Side-chain substitutions in a minibinder against a DUF6894 protein

The target was a DUF6894 domain-containing protein from Alphaproteobacteria: MPRFFFDIDDGLRFTFDDDGQALPDRAAARNMAISVLPPLARDVLPDGDRHAVSVVIRNEEGEAIFRAVLELVAEWLD

The starting design was a 78-residue minibinder: MKFSKEDAEKLGLTEEQLEDILDVFDEIIEAKKKEAKGGNLILIFKLVLPESDGSTPYLIVTVHITPDGVEVEYEVQQ

Here is the predicted structure of the unmutated complex.
Amino acid sequence: MPRFFFDIDDGLRFTFDDDGQALPDRAAARNMAISVLPPLARDVLPDGDRHAVSVVIRNEEGEAIFRAVLELVAEWLD
Amino acid sequence: MKFSKEDAEKLGLTEEQLEDILDVFDEIIEAKKKEAKGGNLILIFKLVLPESDGSTPYLIVTVHITPDGVEVEYEVQQ
Repeated sequence: MPRFFFDIDDGLRFTFDDDGQALPDRAAARNMAISVLPPLARDVLPDGDRHAVSVVIRNEEGEAIFRAVLELVAEWLD
Repeated sequence: MKFSKEDAEKLGLTEEQLEDILDVFDEIIEAKKKEAKGGNLILIFKLVLPESDGSTPYLIVTVHITPDGVEVEYEVQQ
């Protein structure tokens, strides 16, 4: 089973995944990256007026094969 | 927040995956609305899911919070 590495940037900290996870294929890795977005967003996006979270999947060769970015911008009017 | 099955397909997401993300947006909108206390606020959420084929599916949700209520617009592109 190939191994995939999930690097996370929540705007406060960048986490480089040294361990990775054995998953059947690229689609399974993509689904896992997408499943990580809701809890990440819930944790960080409410705090502030401009914030972004991202997840990048690397394969065993170190190549980035998928990226998901979620951003919030809040503009107060007055 | 409601969306069509076609919207999820354009993003390469299952309906459940998109629903989970939009549920987080709804939670954040409610928190920001309480913080606004009847004032005016614009929120812009952007989800970007670049694919290996060079395509860049995205979702933009624009929220207008006013004393009269909340209006939500969204755009999905594949």

The site combined an exposed strand edge with a neighboring helical surface. The binder's first strand paired with target V69, E71, V73 and E75, while its second helix lay against target P38, A41, R42 and L45. Target R26, R30 and R67 made one end of the site basic, and target D49, E75 and D78 made the other acidic. All structures and binding outcomes here were computed, not measured.

Each round modified the incumbent, the best design so far. Below, residues belong to the binder unless labeled as the target's.

Round 1 introduced E27D, K46A and E51D, and predicted binding was weaker. D27 kept the salt bridge to target R42, and A46 kept the backbone bond to target E71. D51, however, lost the salt bridge to target R30, perhaps because aspartate is shorter than glutamate.

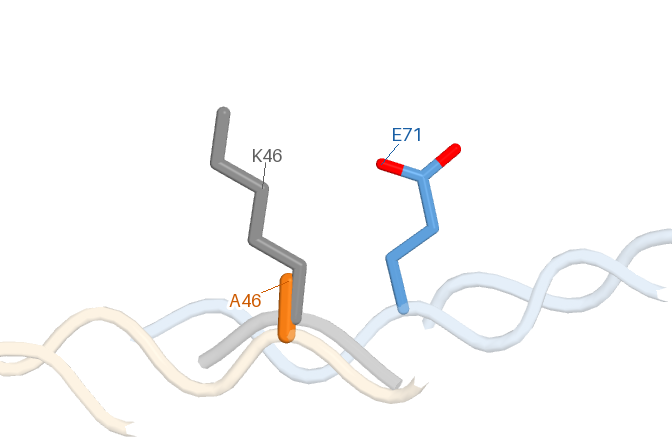
K46A beside target E71, with the old side chain gray, the new one orange and the target residue blue. Only one of the repeated predictions is pictured each time, with dashes for its possible hydrogen bonds; the text counts only contacts that most of the models share.

In round 2, L11K, E51A and S52D ranked far worse. Both the backbone hydrogen bond from position 11 and the salt bridge from position 51 to target R30 disappeared, and D52 only grazed that arginine. Loosening this anchor probably contributed.

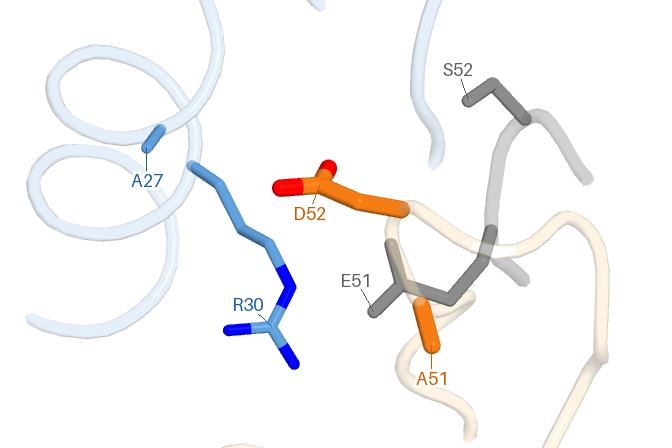
S52D and E51A near target A27 and R30, with the old binder laid onto the new pose.

Round 3 combined L11F, F25Y and K32T and was far inferior by the score. F11 and Y25 preserved their predecessors' contacts, but the short T32 gave up lysine's hydrogen bonds to the backbone of target P46 and G48. Elsewhere, L47 slipped off target L70.

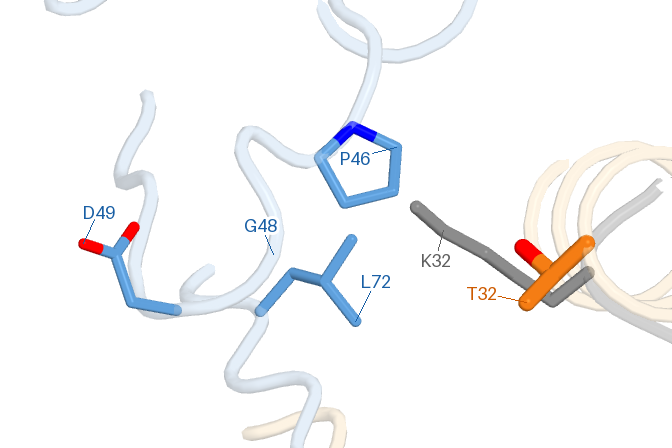
K32T near target P46, G48, D49 and L72.

Round 4 introduced G39R, L41R and K46R, and predicted binding was stronger. Where glycine had made no lasting contact, R39 lay against target W76 and paired with target D78. R41 traded some packing for a salt bridge to target D49, and R46 added one to target E71. Matching these acids with positive charge likely helped, though no single arginine could be credited. All three were carried forward in the new incumbent.

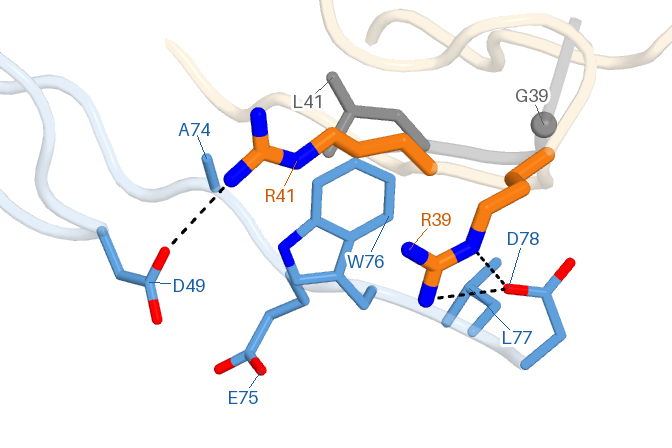
L41R and G39R near target D49, W76 and D78.

E35F, R39D and L43Y, in round 5, were computed to be strongly unfavorable. Y43 added contact with target L72, but F35 lost glutamate's faint touch on target W76. D39 replaced the salt bridge to target D78 with a like charge, which was probably repelled.

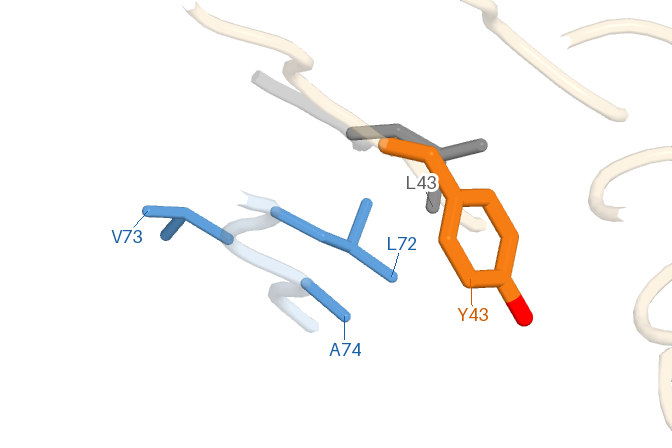
L43Y beside target L72, V73 and A74.

Round 6 tried L13S, I28W and S52T, which ranked worse. W28 reached beyond target L45 to target L72, V73 and A74. However, S13 surrendered most of leucine's contact with target I34, and T52 touched target R26 without serine's hydrogen bond. Those losses may have outweighed the added packing.

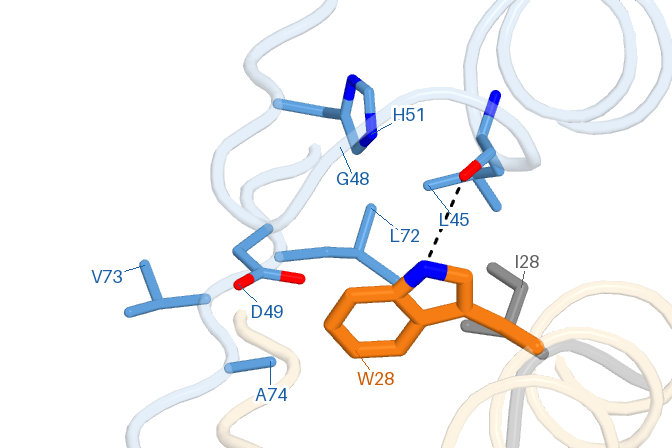
I28W among target L45, L72, V73 and A74.

With L11Y, F25L and F45G in round 7, predicted binding was much weaker. Removing the phenylalanines withdrew packing from target L70 and L72, and Y11 lost the backbone bond to target R30. Glycine also tends to destabilize strands, which may have added to the cost.

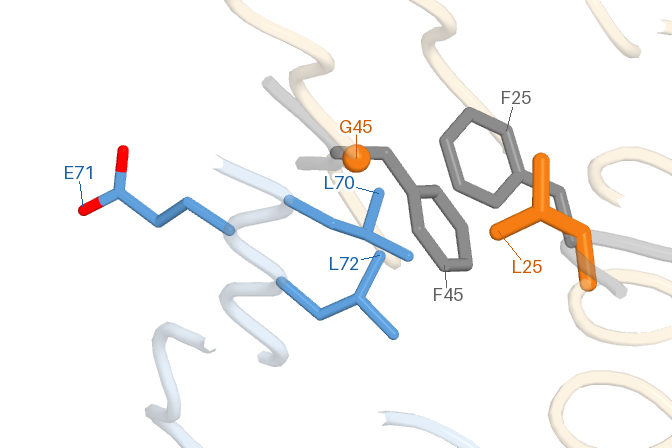
F45G and F25L near target L70, E71 and L72.

Round 8 brought V24W, I42H and L47F, and the design was far inferior by the score. W24 left target P38 for target L45 and L70, H42 kept its backbone pairing, and F47 added target L37. The contacts did not explain so large a drop, although tryptophan may have crowded a space suited to valine.

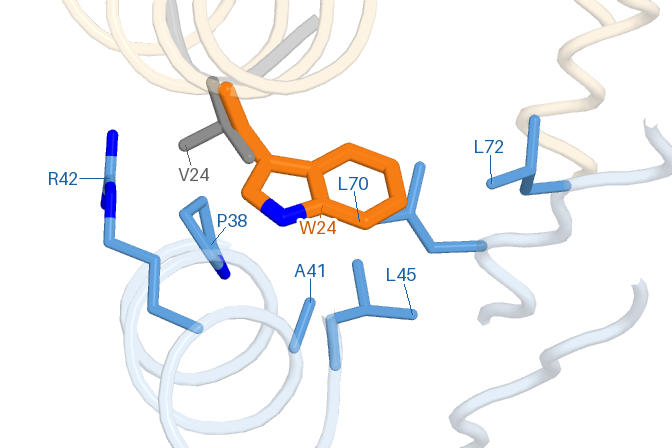
V24W among target P38, A41, R42, L45 and L70.

In round 9, Q17L, I42T and E51G were computed to be unfavorable. L17 lacked glutamine's hydrogen bond to target N31, and G51 lost hold of target R30 and F66. T42 packed less against target E75 but stayed paired with it. The missing polar contacts were a plausible cause.

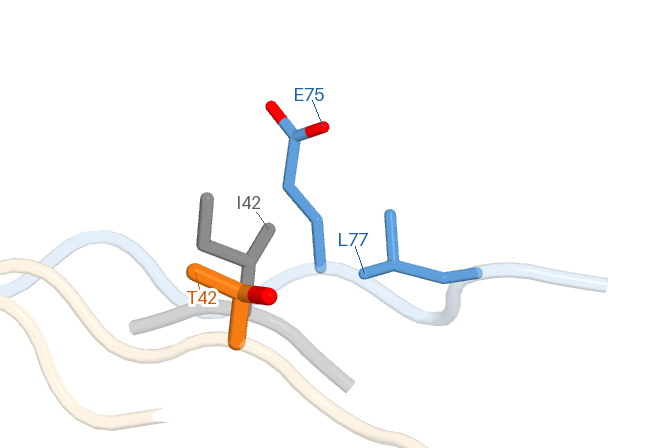
I42T beside target E75 and L77.

Round 10 tested N40W, V48L and P50Y, which ranked far worse. L48 added packing against target V69 and E71, and Y50 gained a backbone bond to target R67. Yet W40 lost asparagine's hydrogen bonds to target L77 and D78, while L11 and E51 lost their bonds to target R30. Damage at both ends of the site apparently dominated.

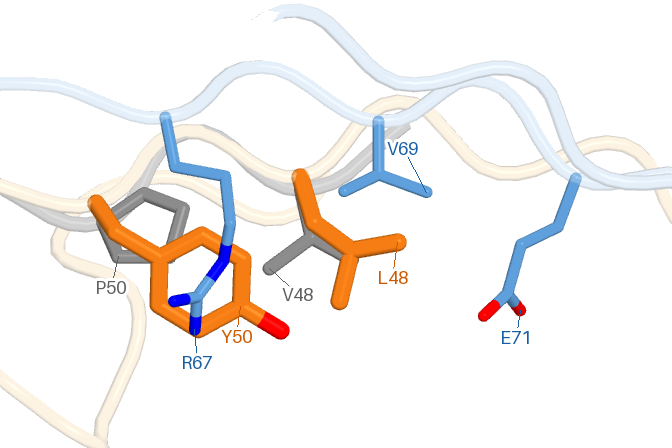
V48L and P50Y along target R67, V69 and E71.

D20Y, A36F and R39I made predicted binding much weaker in round 11. Y20 spread over target S35, P38 and P39, a patch that aspartate had scarcely reached. However, F36 lost alanine's contact with target W76, and I39 could not form the salt bridge to target D78, suggesting that this end mattered more.

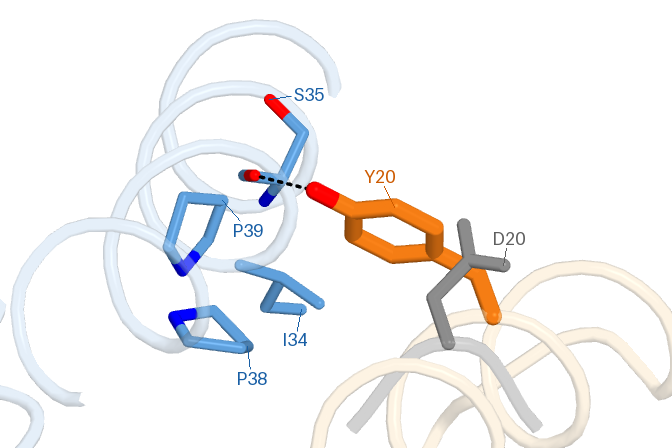
D20Y near target I34, S35, P38 and P39.

Round 12 combined I28V, R41L and L47F and ranked about level with the incumbent, which stayed. L41 exchanged the salt bridge to target D49 for packing against target A74 and E75, while V28 added target P46 and F47 added target L37. Either the bridge was dispensable or the packing compensated. The result also made L47F a less likely culprit in round 8.

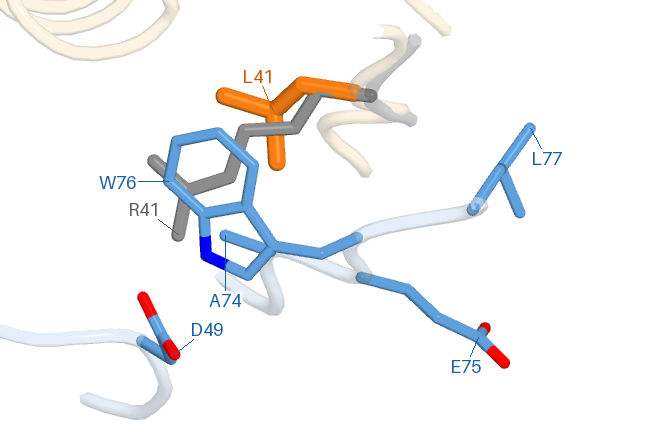
R41L near target D49, A74, E75 and W76.

In round 13, R41K, I42K and R46K left predicted binding essentially unchanged and were not kept. K41 still paired with target D49. K42 and K46 retained their backbone bonds, though packing against target E75 and the salt bridge to target E71 were lost. Lysine seemed adequate at these positions.

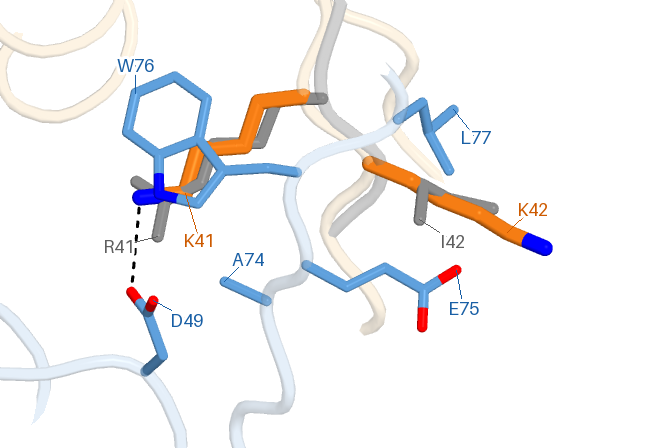
R41K and I42K near target D49, E75, W76 and L77.

Round 14 joined R39G to I42K and R46K and was inferior by the score. The lysines behaved as before, but G39 abandoned target W76 and D78, and R41 lost its bridge to target D49. Since both lysine substitutions had been tolerated in round 13, suspicion fell on the removal of R39.

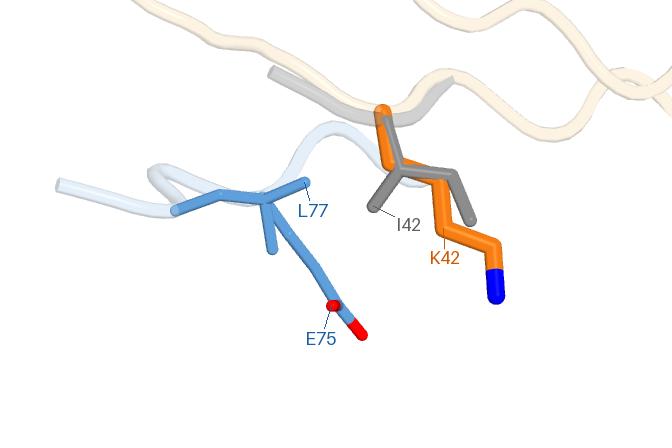
I42K beside target E75 and L77.

Round 15 tried I42K, P50E and S52E, which ranked better. Unlike proline, E50 had a backbone NH to donate, and it made both a backbone bond and a salt bridge with target R67. E52 replaced serine's hydrogen bond to target R26 with a salt bridge and paired with the backbone of target I65. K42 gained no contact, so longer strand pairing and charge matching were the likelier explanation. All three substitutions entered the incumbent.

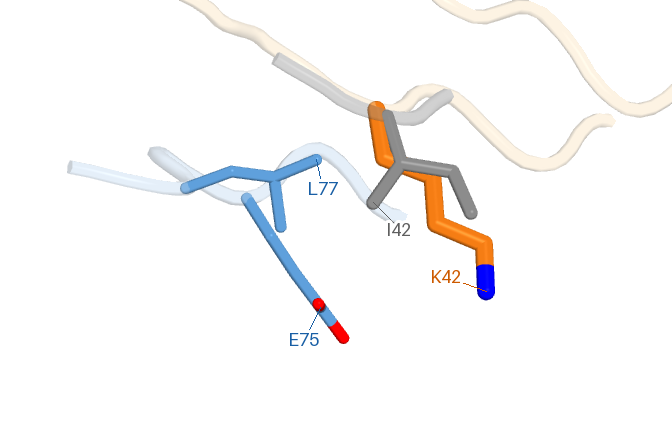
I42K next to target E75 and L77.

F3M, K33Y and I44T, in round 16, were computed to be roughly neutral and were set aside. Positions 3 and 33 had no persistent contact before or after. T44 kept the bond to target V73, as expected for a backbone interaction and a residue comfortable in strands.

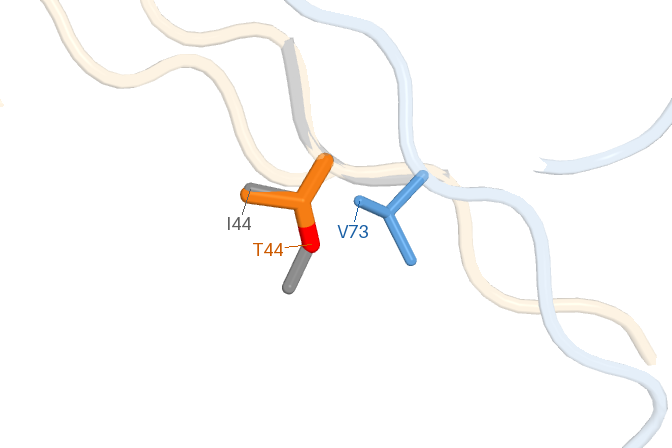
I44T beside target V73.

Round 17 introduced Q17I, R41F and E51A, and predicted binding was weaker. I17 and F41 still rested against the target, but the hydrogen bond to target N31 and the salt bridge to target D49 were gone. A51 lost the bridge to target R30. New hydrophobic contacts elsewhere apparently did not compensate.

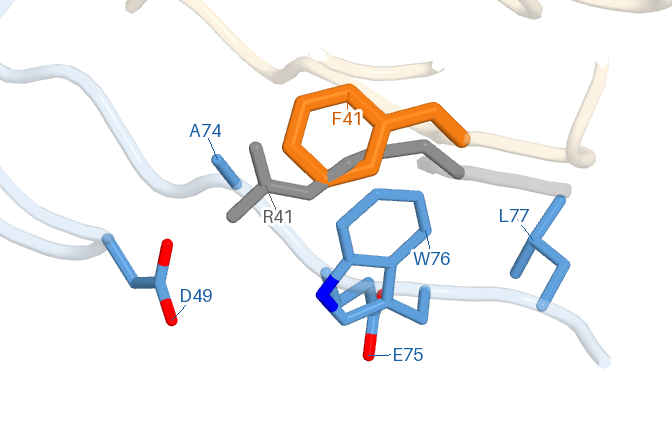
R41F near target D49, A74, E75 and W76.

In round 18, D20I, L47K and E52N ranked far worse. I20 settled against target P38, but N52 lost the salt bridge to target R26 and the backbone pairing with target I65. K47 remained against target L70, probably at the price of placing a charge in hydrophobic surroundings.

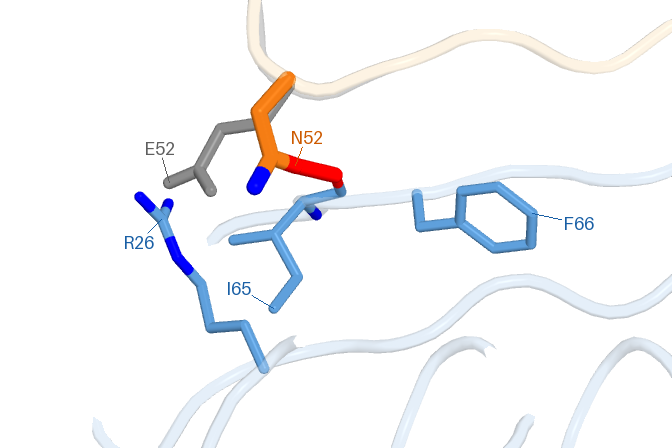
E52N near target R26, I65 and F66.

The best design was the incumbent from round 15, which carried G39R, L41R, I42K, K46R, P50E and S52E and had far stronger predicted binding than the start: MKFSKEDAEKLGLTEEQLEDILDVFDEIIEAKKKEAKGRNRKLIFRLVLEEEDGSTPYLIVTVHITPDGVEVEYEVQQ

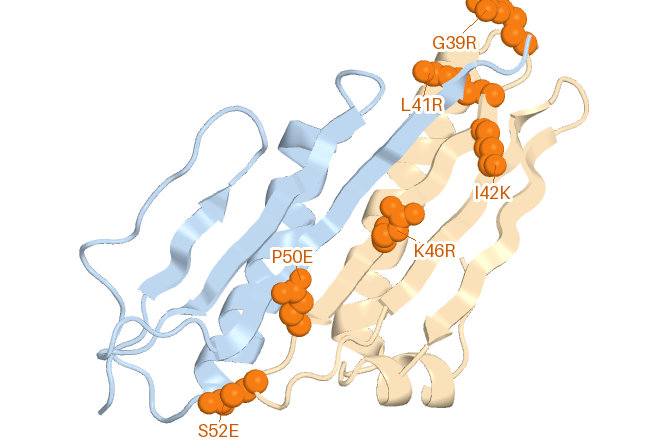
The final complex, with the target pale blue, the binder pale orange and side chains that differ from the start as orange spheres.

Against this target, the predictions favored a continuously paired strand with complementary charges at its ends. That meant arginine at position 39 for target D78, and glutamates at 50, 51 and 52 for target R67, R30 and R26, respectively. Arginine or lysine served at 41 and 46, and leucine was also tolerated at 41. Positions 42 and 44 worked largely through their backbones and accepted some change.

The predictions also favored retaining hydrophobic L13, V24, F25, F45 and L47, a small A36 beside target W76, and the hydrogen bonds of L11, Q17, K32 and N40. Because substitutions came in groups, these individual preferences remained inferences. The predictions disfavored releasing target R30, facing target D78 with an acid, putting charge against target L70, and adding bulk at the expense of established polar contacts.